The target is shikimate kinase from Bacteroidota.

Target sequence: MRIYLVGFMGCGKSFSGRNLSRKLGFGFSDLDVLFENRYRVNIQEFFRKYGEATFRVVEQQILYETESFHKVVISTGGGTPCYADNMDWMNQHGISIYLKMSPSSLYHRLSHSRKPRPLIKDYEPEALRQFIRERLAIREPYYNKASLIVPGENLNLNQLTETLTGIIEPSTFPE

Starting antibody Fv, with each chain numbered sequentially: VH: QVQLQESGPGLVKPSETLSLTCSISGVSIRPVIYSWIRQSPGKGLEWIGYITYFGSTEYNPSLKSRLTISVDTSKNQFSLKITSVTAADTAVYYCASLYIINLEQKSYWGQGTPVTVSS VL: EIVLTQSPATLSVSPGGRASLSCRASQSIEDNLSWYQQKPGQAPRLVIYGATYRATDISPRFSGSRSGTDFNLTISRMQSGDFAVYFCQQNYSLPFTFGQGTKLEIK

Backbone model:
Amino acid sequence: MRIYLVGFMGCGKSFSGRNLSRKLGFGFSDLDVLFENRYRVNIQEFFRKYGEATFRVVEQQILYETESFHKVVISTGGGTPCYADNMDWMNQHGISIYLKMSPSSLYHRLSHSRKPRPLIKDYEPEALRQFIRERLAIREPYYNKASLIVPGENLNLNQLTETLTGIIEPSTFPE
Amino acid sequence: QVQLQESGPGLVKPSETLSLTCSISGVSIRPVIYSWIRQSPGKGLEWIGYITYFGSTEYNPSLKSRLTISVDTSKNQFSLKITSVTAADTAVYYCASLYIINLEQKSYWGQGTPVTVSS
Amino acid sequence: EIVLTQSPATLSVSPGGRASLSCRASQSIEDNLSWYQQKPGQAPRLVIYGATYRATDISPRFSGSRSGTDFNLTISRMQSGDFAVYFCQQNYSLPFTFGQGTKLEIK
């Protein structure tokens, strides 16, 4: 069983993913880390050298290689679901979960984040708000194809874990 | 010694389908993308589209309604079809493959094949 | 669609000289610009990618640079094999587009 986390940058995919994997007794992988380990370059530098279009092709290759993983939670990039048929592929090869957050919640997290993100690194506050609104509007139709949609604000990991356990191991009582 | 070779008819009648195949030899690794590009005297170089090893495609919107790119990885070949051709489709057609190897971008092109659309 | 405008259309340079070719993008494309060389009867050959990185087996005499949306290809100590048509290409957004070319010829 593979669980794919999707959502906009800043929605907490890696943090929530690690906690979810711990509760399930699953491993955790981050697609961006797999990419950076494969190519020995961070994603910001890859965009600069080869462009985003090339990155998406290589990212899909790495995504498809996760088919060989078992009992793992995989954090995907914010753009991963929006390329080609990646959402359909994830839904066919595992359970996808959209960590949904409002634009204002995303703005708050991104404006207080120290994590480098090449697409937003020099934005003024109002430009950042507008970027989030516009980009999320384009991307959310893809995220909405996820098998499960849960709030990213105050995520209830216990409830999510119970839901997933019911899907992975449907109850079969001997009696 | 990566070699790409285009093949297909050099003359196509208007309203018919242009069909080309590209064969790749001299390499054992997967390209990042398999691309078609054409060059005409009036419009220069024009990107037609690409296909990935797993079959995902991106097409130039100006051609998208008439365009099909396919890949046969078992034969190390990929193909181009353009339906309902006109004189505007007359060009030299190039196939190309892109690799990223040891952090270097390597791009290999076929020699090109001229295609004329004429009655 | 992003338009790439190359200048000049033709540039004459003596052998051993220095050439500077310009490409301007109609909007920001960051560093996502490539330069190709095309000799008569041949396919284009990649020279520079990522605005500044030389492709495999390209002489250090070739150098790429960027200032905002303005990109330059510089060729020092021009050799006979450097006289060709040069195209810029952006890979920032689909559809990918090419400039119209600059012909670099012997003065």

All structures and binding effects here are computed predictions, not experimental measurements.

## Round 1: light-chain Asn32Tyr

Problem: Light-chain Asn32, in CDR-L1, hydrogen-bonds to the backbone of the target's Gly51. Can Asn32Tyr be regarded as beneficial for predicted binding?

Solution: No, it is predicted to be detrimental, and the starting design remains the current lead. No reliable pose emerges, but a bulky ring probably fits poorly where a small amide meets the target's backbone.

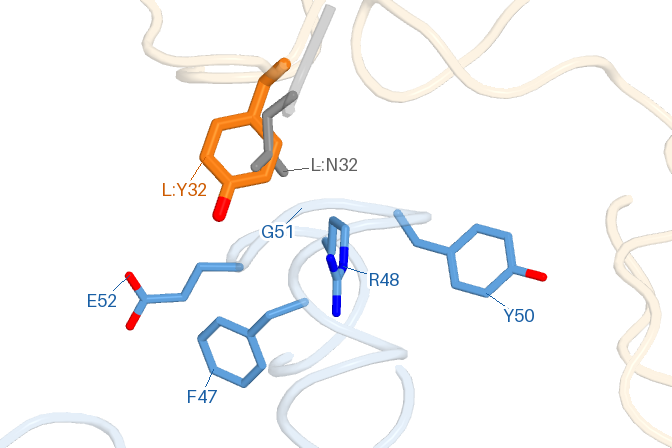
Light-chain Asn32Tyr near target Phe47, Arg48 and Gly51, with the old side chain gray, the new one orange and target residues blue. Throughout, dashed lines are the polar contacts of just the one model drawn; the text counts only contacts that most of the models share.

## Round 2: heavy-chain Phe54Gly

Problem: Heavy-chain Phe54, in CDR-H2, rests against Gln61 and Tyr64 on a target helix. Determine whether predicted binding rises after Phe54Gly.

Solution: No, it falls sharply in the prediction, and Phe54 stays. The variant cannot be placed with confidence. Glycine has no side chain, so the likely cost is the ring's packing against the helix.

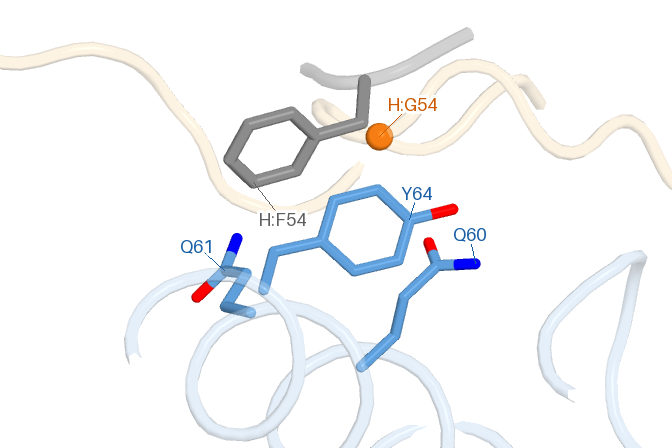
Heavy-chain Phe54Gly laid onto the earlier pose, beside target Gln60, Gln61 and Tyr64.

## Round 3: light-chain Tyr49His

Problem: Light-chain Tyr49, a framework residue, lies against the target's Lys49 and Tyr50. Does Tyr49His compromise predicted binding?

Solution: Yes, modelled binding is badly compromised, and the mutation is dropped. The new contacts are uncertain, but the smaller, more polar histidine may cover those two side chains less well.

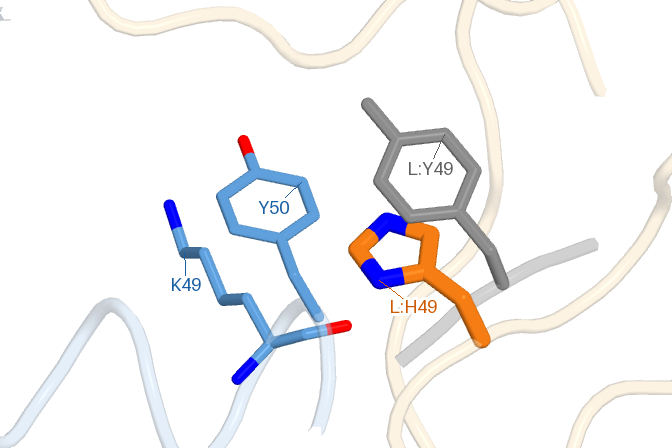
Light-chain Tyr49His beside target Lys49 and Tyr50.

## Round 4: heavy-chain Tyr34Leu

Problem: Heavy-chain Tyr34, in CDR-H1, makes no consistent contact with the target. Suppose Tyr34Leu were present. Would we expect a poorer binder?

Solution: No, a better one is predicted, and it becomes the current lead. Leu34 has no regular target partner either, but light-chain Asn32 gains a hydrogen bond to the backbone of target Arg48. The effect may be indirect, perhaps through how the antibody's loops settle.

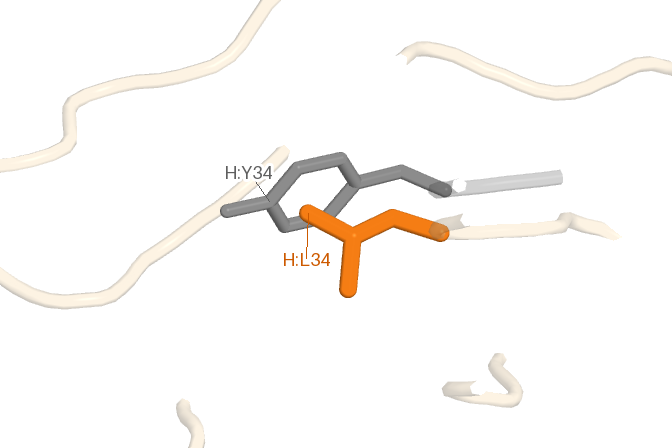
Heavy-chain Tyr34Leu, with no target residue close enough to draw.

## Round 5: heavy-chain Leu103Glu

Problem: Heavy-chain Leu103, in CDR-H3, touches target Tyr39 and makes a backbone hydrogen bond to target Tyr50. If the binder carried Leu103Glu, would its predicted binding get stronger?

Solution: No, it is predicted to weaken, so the current lead stands. The pose shifts, and Glu103 lies against target Arg40, their backbones hydrogen-bonded. Heavy-chain Val32 picks up target Tyr39, and heavy-chain Leu98 picks up target Phe46 and Tyr50. However, heavy-chain Val32 and Ile33 lose target Val57, and heavy-chain Phe54 loses target Tyr64. Those losses plausibly outweigh the gains.

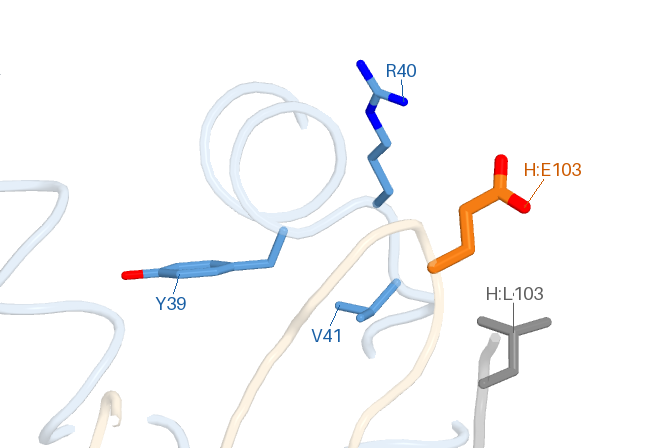
Heavy-chain Leu103Glu near target Tyr39, Arg40 and Val41, with the old binder laid onto the new pose.

## Round 6: heavy-chain Phe54Gly

Problem: With Leu34 in the heavy chain, its Phe54 still meets target Gln61 and Tyr64. Can Phe54Gly be expected to benefit binding in this setting?

Solution: No, it is predicted to be highly detrimental and is discarded. Again there is no dependable pose, which suggests that the ring matters in both backgrounds.

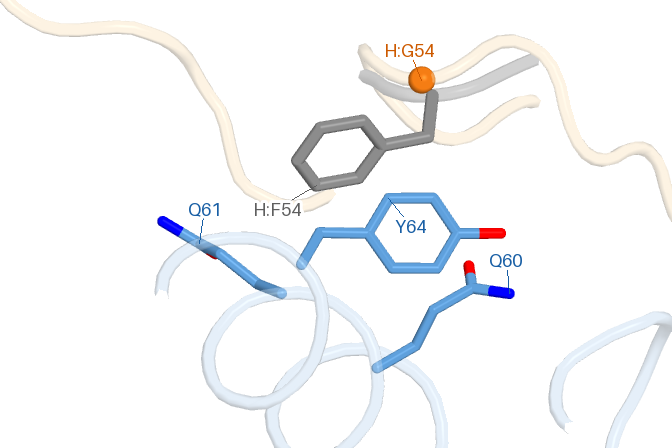
Heavy-chain Phe54Gly overlaid on the earlier pose, with target Gln60, Gln61 and Tyr64.

## Round 7: heavy-chain Ser56Tyr and light-chain Tyr49Asp

Problem: Heavy-chain Ser56, in CDR-H2, grazes target Gln60, Tyr83 and Ala84, while light-chain Tyr49 leans on target Tyr50. Determine whether predicted binding rises after Ser56Tyr and Tyr49Asp together.

Solution: No, computed binding falls steeply, and neither mutation is kept. The pose is unresolved and the blame cannot be divided, though a cost for losing the light-chain tyrosine would agree with round 3.

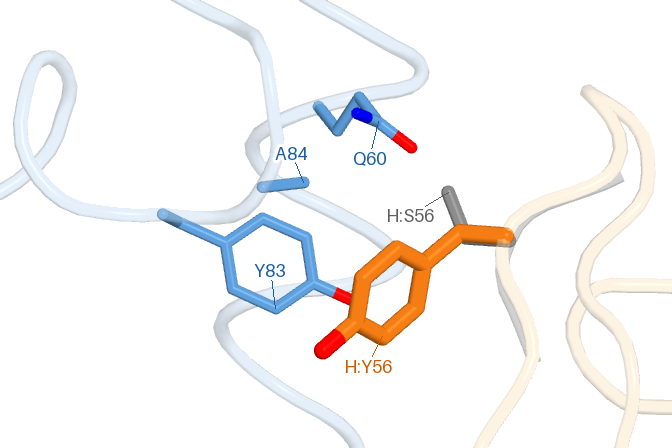
Heavy-chain Ser56Tyr laid onto the earlier pose, near target Gln60, Tyr83 and Ala84.

## Round 8: heavy-chain Phe54Tyr and light-chain Tyr53Val

Problem: Heavy-chain Phe54 sits against target Gln61 and Tyr64. Light-chain Tyr53, in CDR-L2, hydrogen-bonds to target Glu45 and touches target Lys49. Tell me if Phe54Tyr plus Tyr53Val compromises predicted binding.

Solution: Yes, predicted binding is severely compromised, and the current lead is unchanged. No trustworthy pose shows why. The added hydroxyl may crowd the helix, valine may lack tyrosine's reach and hydrogen bonding, or both may contribute.

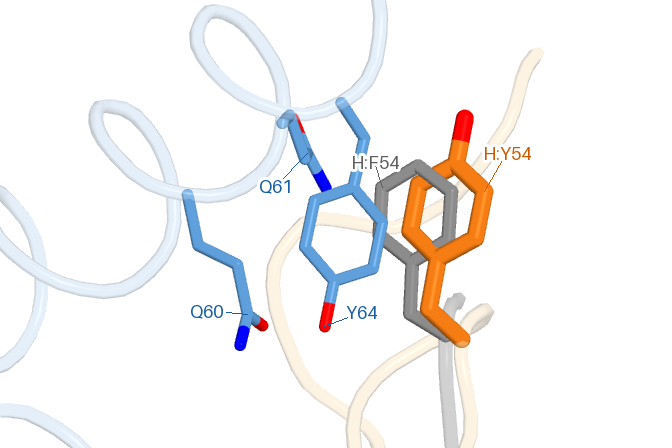
Heavy-chain Phe54Tyr beside target Gln60, Gln61 and Tyr64.

## Round 9: heavy-chain Leu98Val

Problem: Heavy-chain Leu98, in CDR-H3, only brushes target Thr54. Suppose Leu98Val were present. Would the model predict a poorer binder?

Solution: No, it is predicted to be about as good as before, and Leu98 stays. The shorter valine has no lasting target contact, so that light touch probably contributes little.

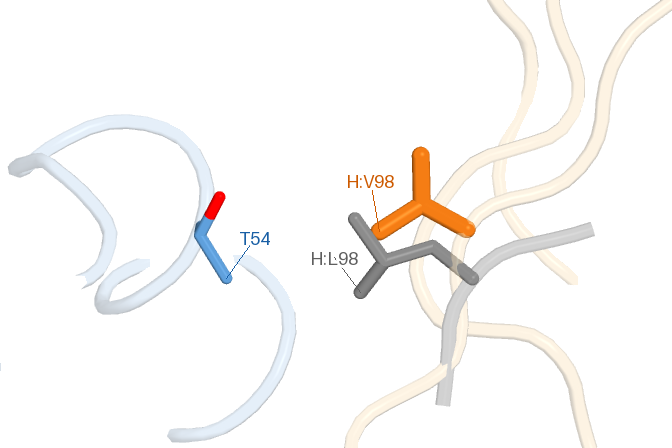
Heavy-chain Leu98Val near target Thr54.

## Round 10: light-chain Phe96Tyr

Problem: Light-chain Phe96, in CDR-L3, presses against target Ala53. If the binder carried Phe96Tyr, would its modelled binding get stronger?

Solution: No, it is expected to weaken instead, and the mutation is set aside. Tyr96 hardly meets Ala53. Its polar hydroxyl may be awkward to accommodate, easing the ring away from alanine's methyl group.

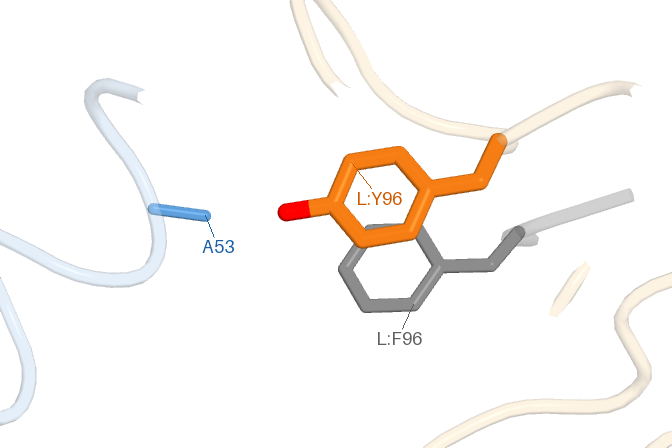
Light-chain Phe96Tyr beside target Ala53.

## Round 11: heavy-chain Ser56Asn

Problem: Heavy-chain Ser56 makes only glancing contact with target Gln60, Tyr83 and Ala84. Can Ser56Asn be regarded as beneficial for predicted engagement of the target?

Solution: Yes, it is predicted to be beneficial and joins Leu34 in the current lead. Asn56 hydrogen-bonds to target Gln60, as serine does in the starting design. The longer amide probably spans that gap more readily in this background.

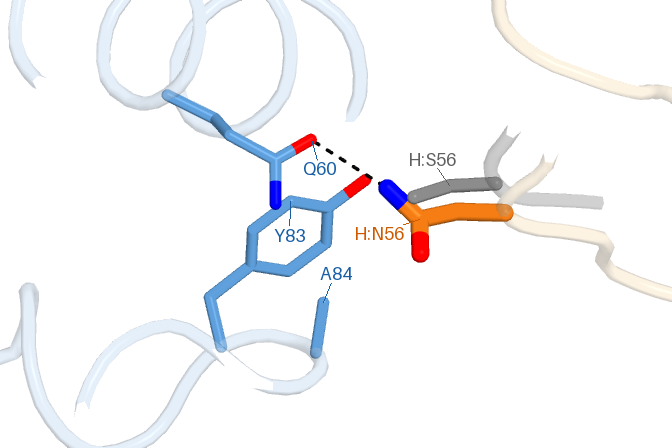
Heavy-chain Ser56Asn with target Gln60, Tyr83 and Ala84.

## Round 12: light-chain Thr52Ser

Problem: Light-chain Thr52, in CDR-L2, has no persistent target contact. Determine whether computed binding rises after Thr52Ser.

Solution: No, predicted binding stays about flat, and Thr52 is retained. Serine finds no stable partner either, so the lost methyl group likely matters little.

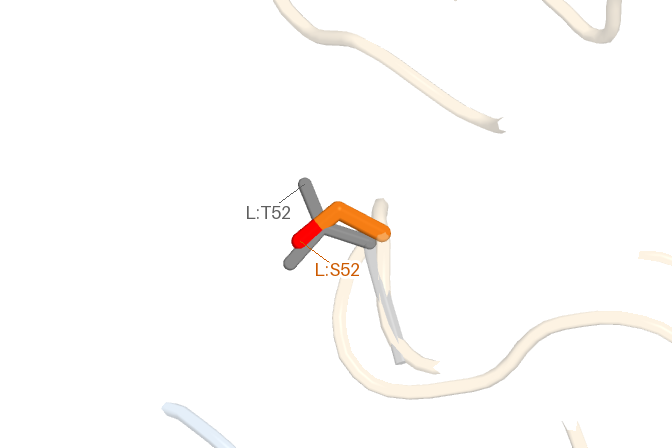
Light-chain Thr52Ser, with no target residue near enough to show.

## Round 13: heavy-chain Leu103Glu and Ser107Val

Problem: Heavy-chain Leu103 touches target Tyr39 and makes backbone hydrogen bonds to target Lys49 and Tyr50. Ser107, also in CDR-H3, has no regular target contact. Does Leu103Glu with Ser107Val compromise predicted binding?

Solution: It doesn't; the pair strengthens predicted binding, and both enter the current lead. Glu103 keeps the backbone bonds and forms a salt bridge with target Arg40, while Val107 makes no consistent target contact.

Pairing opposite charges plausibly helps, yet Leu103Glu alone fares worse in round 5. Heavy-chain Val107, or the Asn56 acquired since, may favor a pose that allows the bridge. Neither of this round's mutations can take the credit alone.

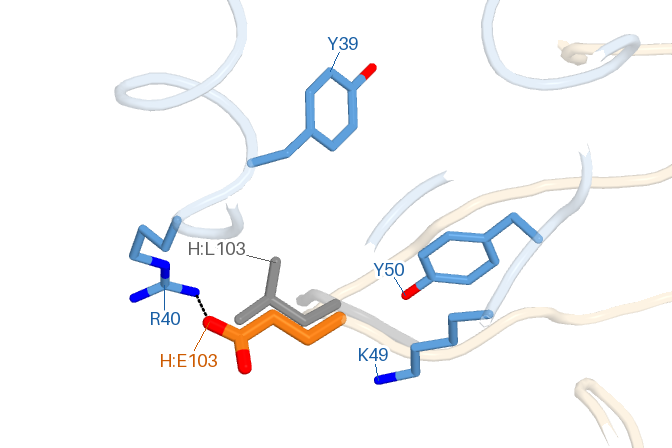
Heavy-chain Leu103Glu with target Tyr39, Arg40, Lys49 and Tyr50.

## Round 14: light-chain Asn32Asp

Problem: Light-chain Asn32 now hydrogen-bonds to the backbone of target Phe47 and Arg48. Suppose Asn32Asp were present. Would we expect a poorer binder?

Solution: Yes, a poorer one is predicted, so Asn32 stays. Asp32 merely skims target Phe47, Arg48, Gly51 and Glu52. Light-chain Tyr53 gains contact with target Arg48, while heavy-chain Ile100 loses target Thr54. Aspartate lacks asparagine's hydrogen-bond donor, which backbone carbonyls here probably need. Together with round 1, this suggests the donor must also be compact.

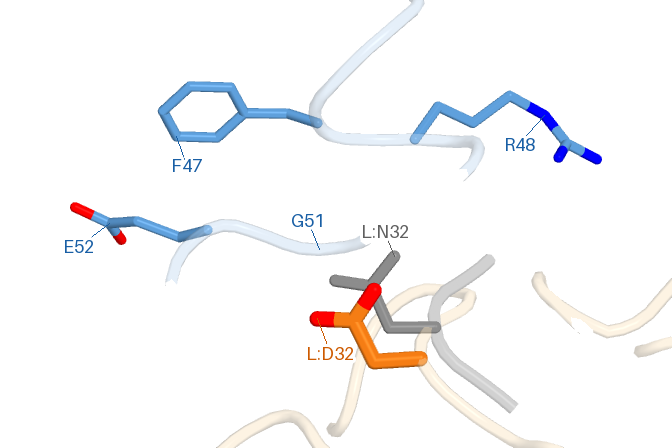
Light-chain Asn32Asp near target Phe47, Arg48, Gly51 and Glu52.

## The resulting design

The best design overall comes from round 13 and carries heavy-chain Tyr34Leu, Ser56Asn, Leu103Glu and Ser107Val, with the light chain unchanged. It is predicted to bind far better than the start.

Final sequence: VH: QVQLQESGPGLVKPSETLSLTCSISGVSIRPVILSWIRQSPGKGLEWIGYITYFGNTEYNPSLKSRLTISVDTSKNQFSLKITSVTAADTAVYYCASLYIINEEQKVYWGQGTPVTVSS VL: EIVLTQSPATLSVSPGGRASLSCRASQSIEDNLSWYQQKPGQAPRLVIYGATYRATDISPRFSGSRSGTDFNLTISRMQSGDFAVYFCQQNYSLPFTFGQGTKLEIK

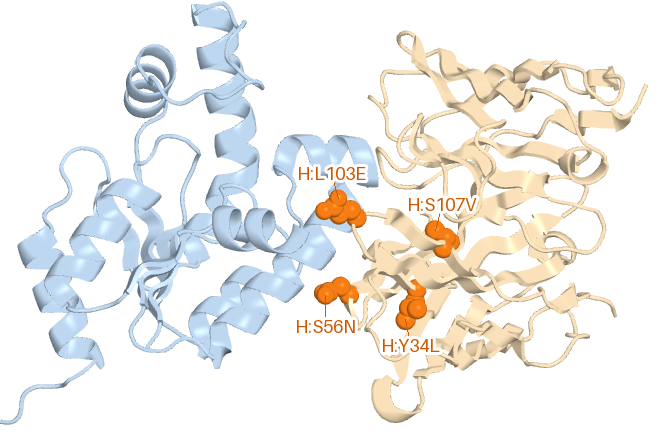
The whole final complex, with the target pale blue, the binder pale orange and side chains that differ from the start as orange spheres.

## What this target wants

The predictions favor nonpolar and aromatic side chains against the target's helices. Heavy-chain Phe54 covers target Gln61 and Tyr64, heavy-chain Val32 and Ile33 meet target Val57, and heavy-chain Ile100 nestles among target Tyr39, Phe46, Tyr50 and Thr54. Light-chain Tyr49 covers target Lys49 and Tyr50. Of these, only Phe54 and Tyr49 are tested by mutation.

Around that core, they favor matched polar groups: a compact donor at light-chain 32 for the target's backbone, an amide at heavy-chain 56 for target Gln60, and glutamate at heavy-chain 103 for target Arg40, though only alongside heavy-chain Asn56 and Val107. Leucine at heavy-chain 34 appears to help indirectly.

The predictions argue against removing the ring at heavy-chain 54, replacing light-chain Tyr49 with a smaller polar residue, putting bulk or negative charge at light-chain 32, or adding a hydroxyl to light-chain Phe96.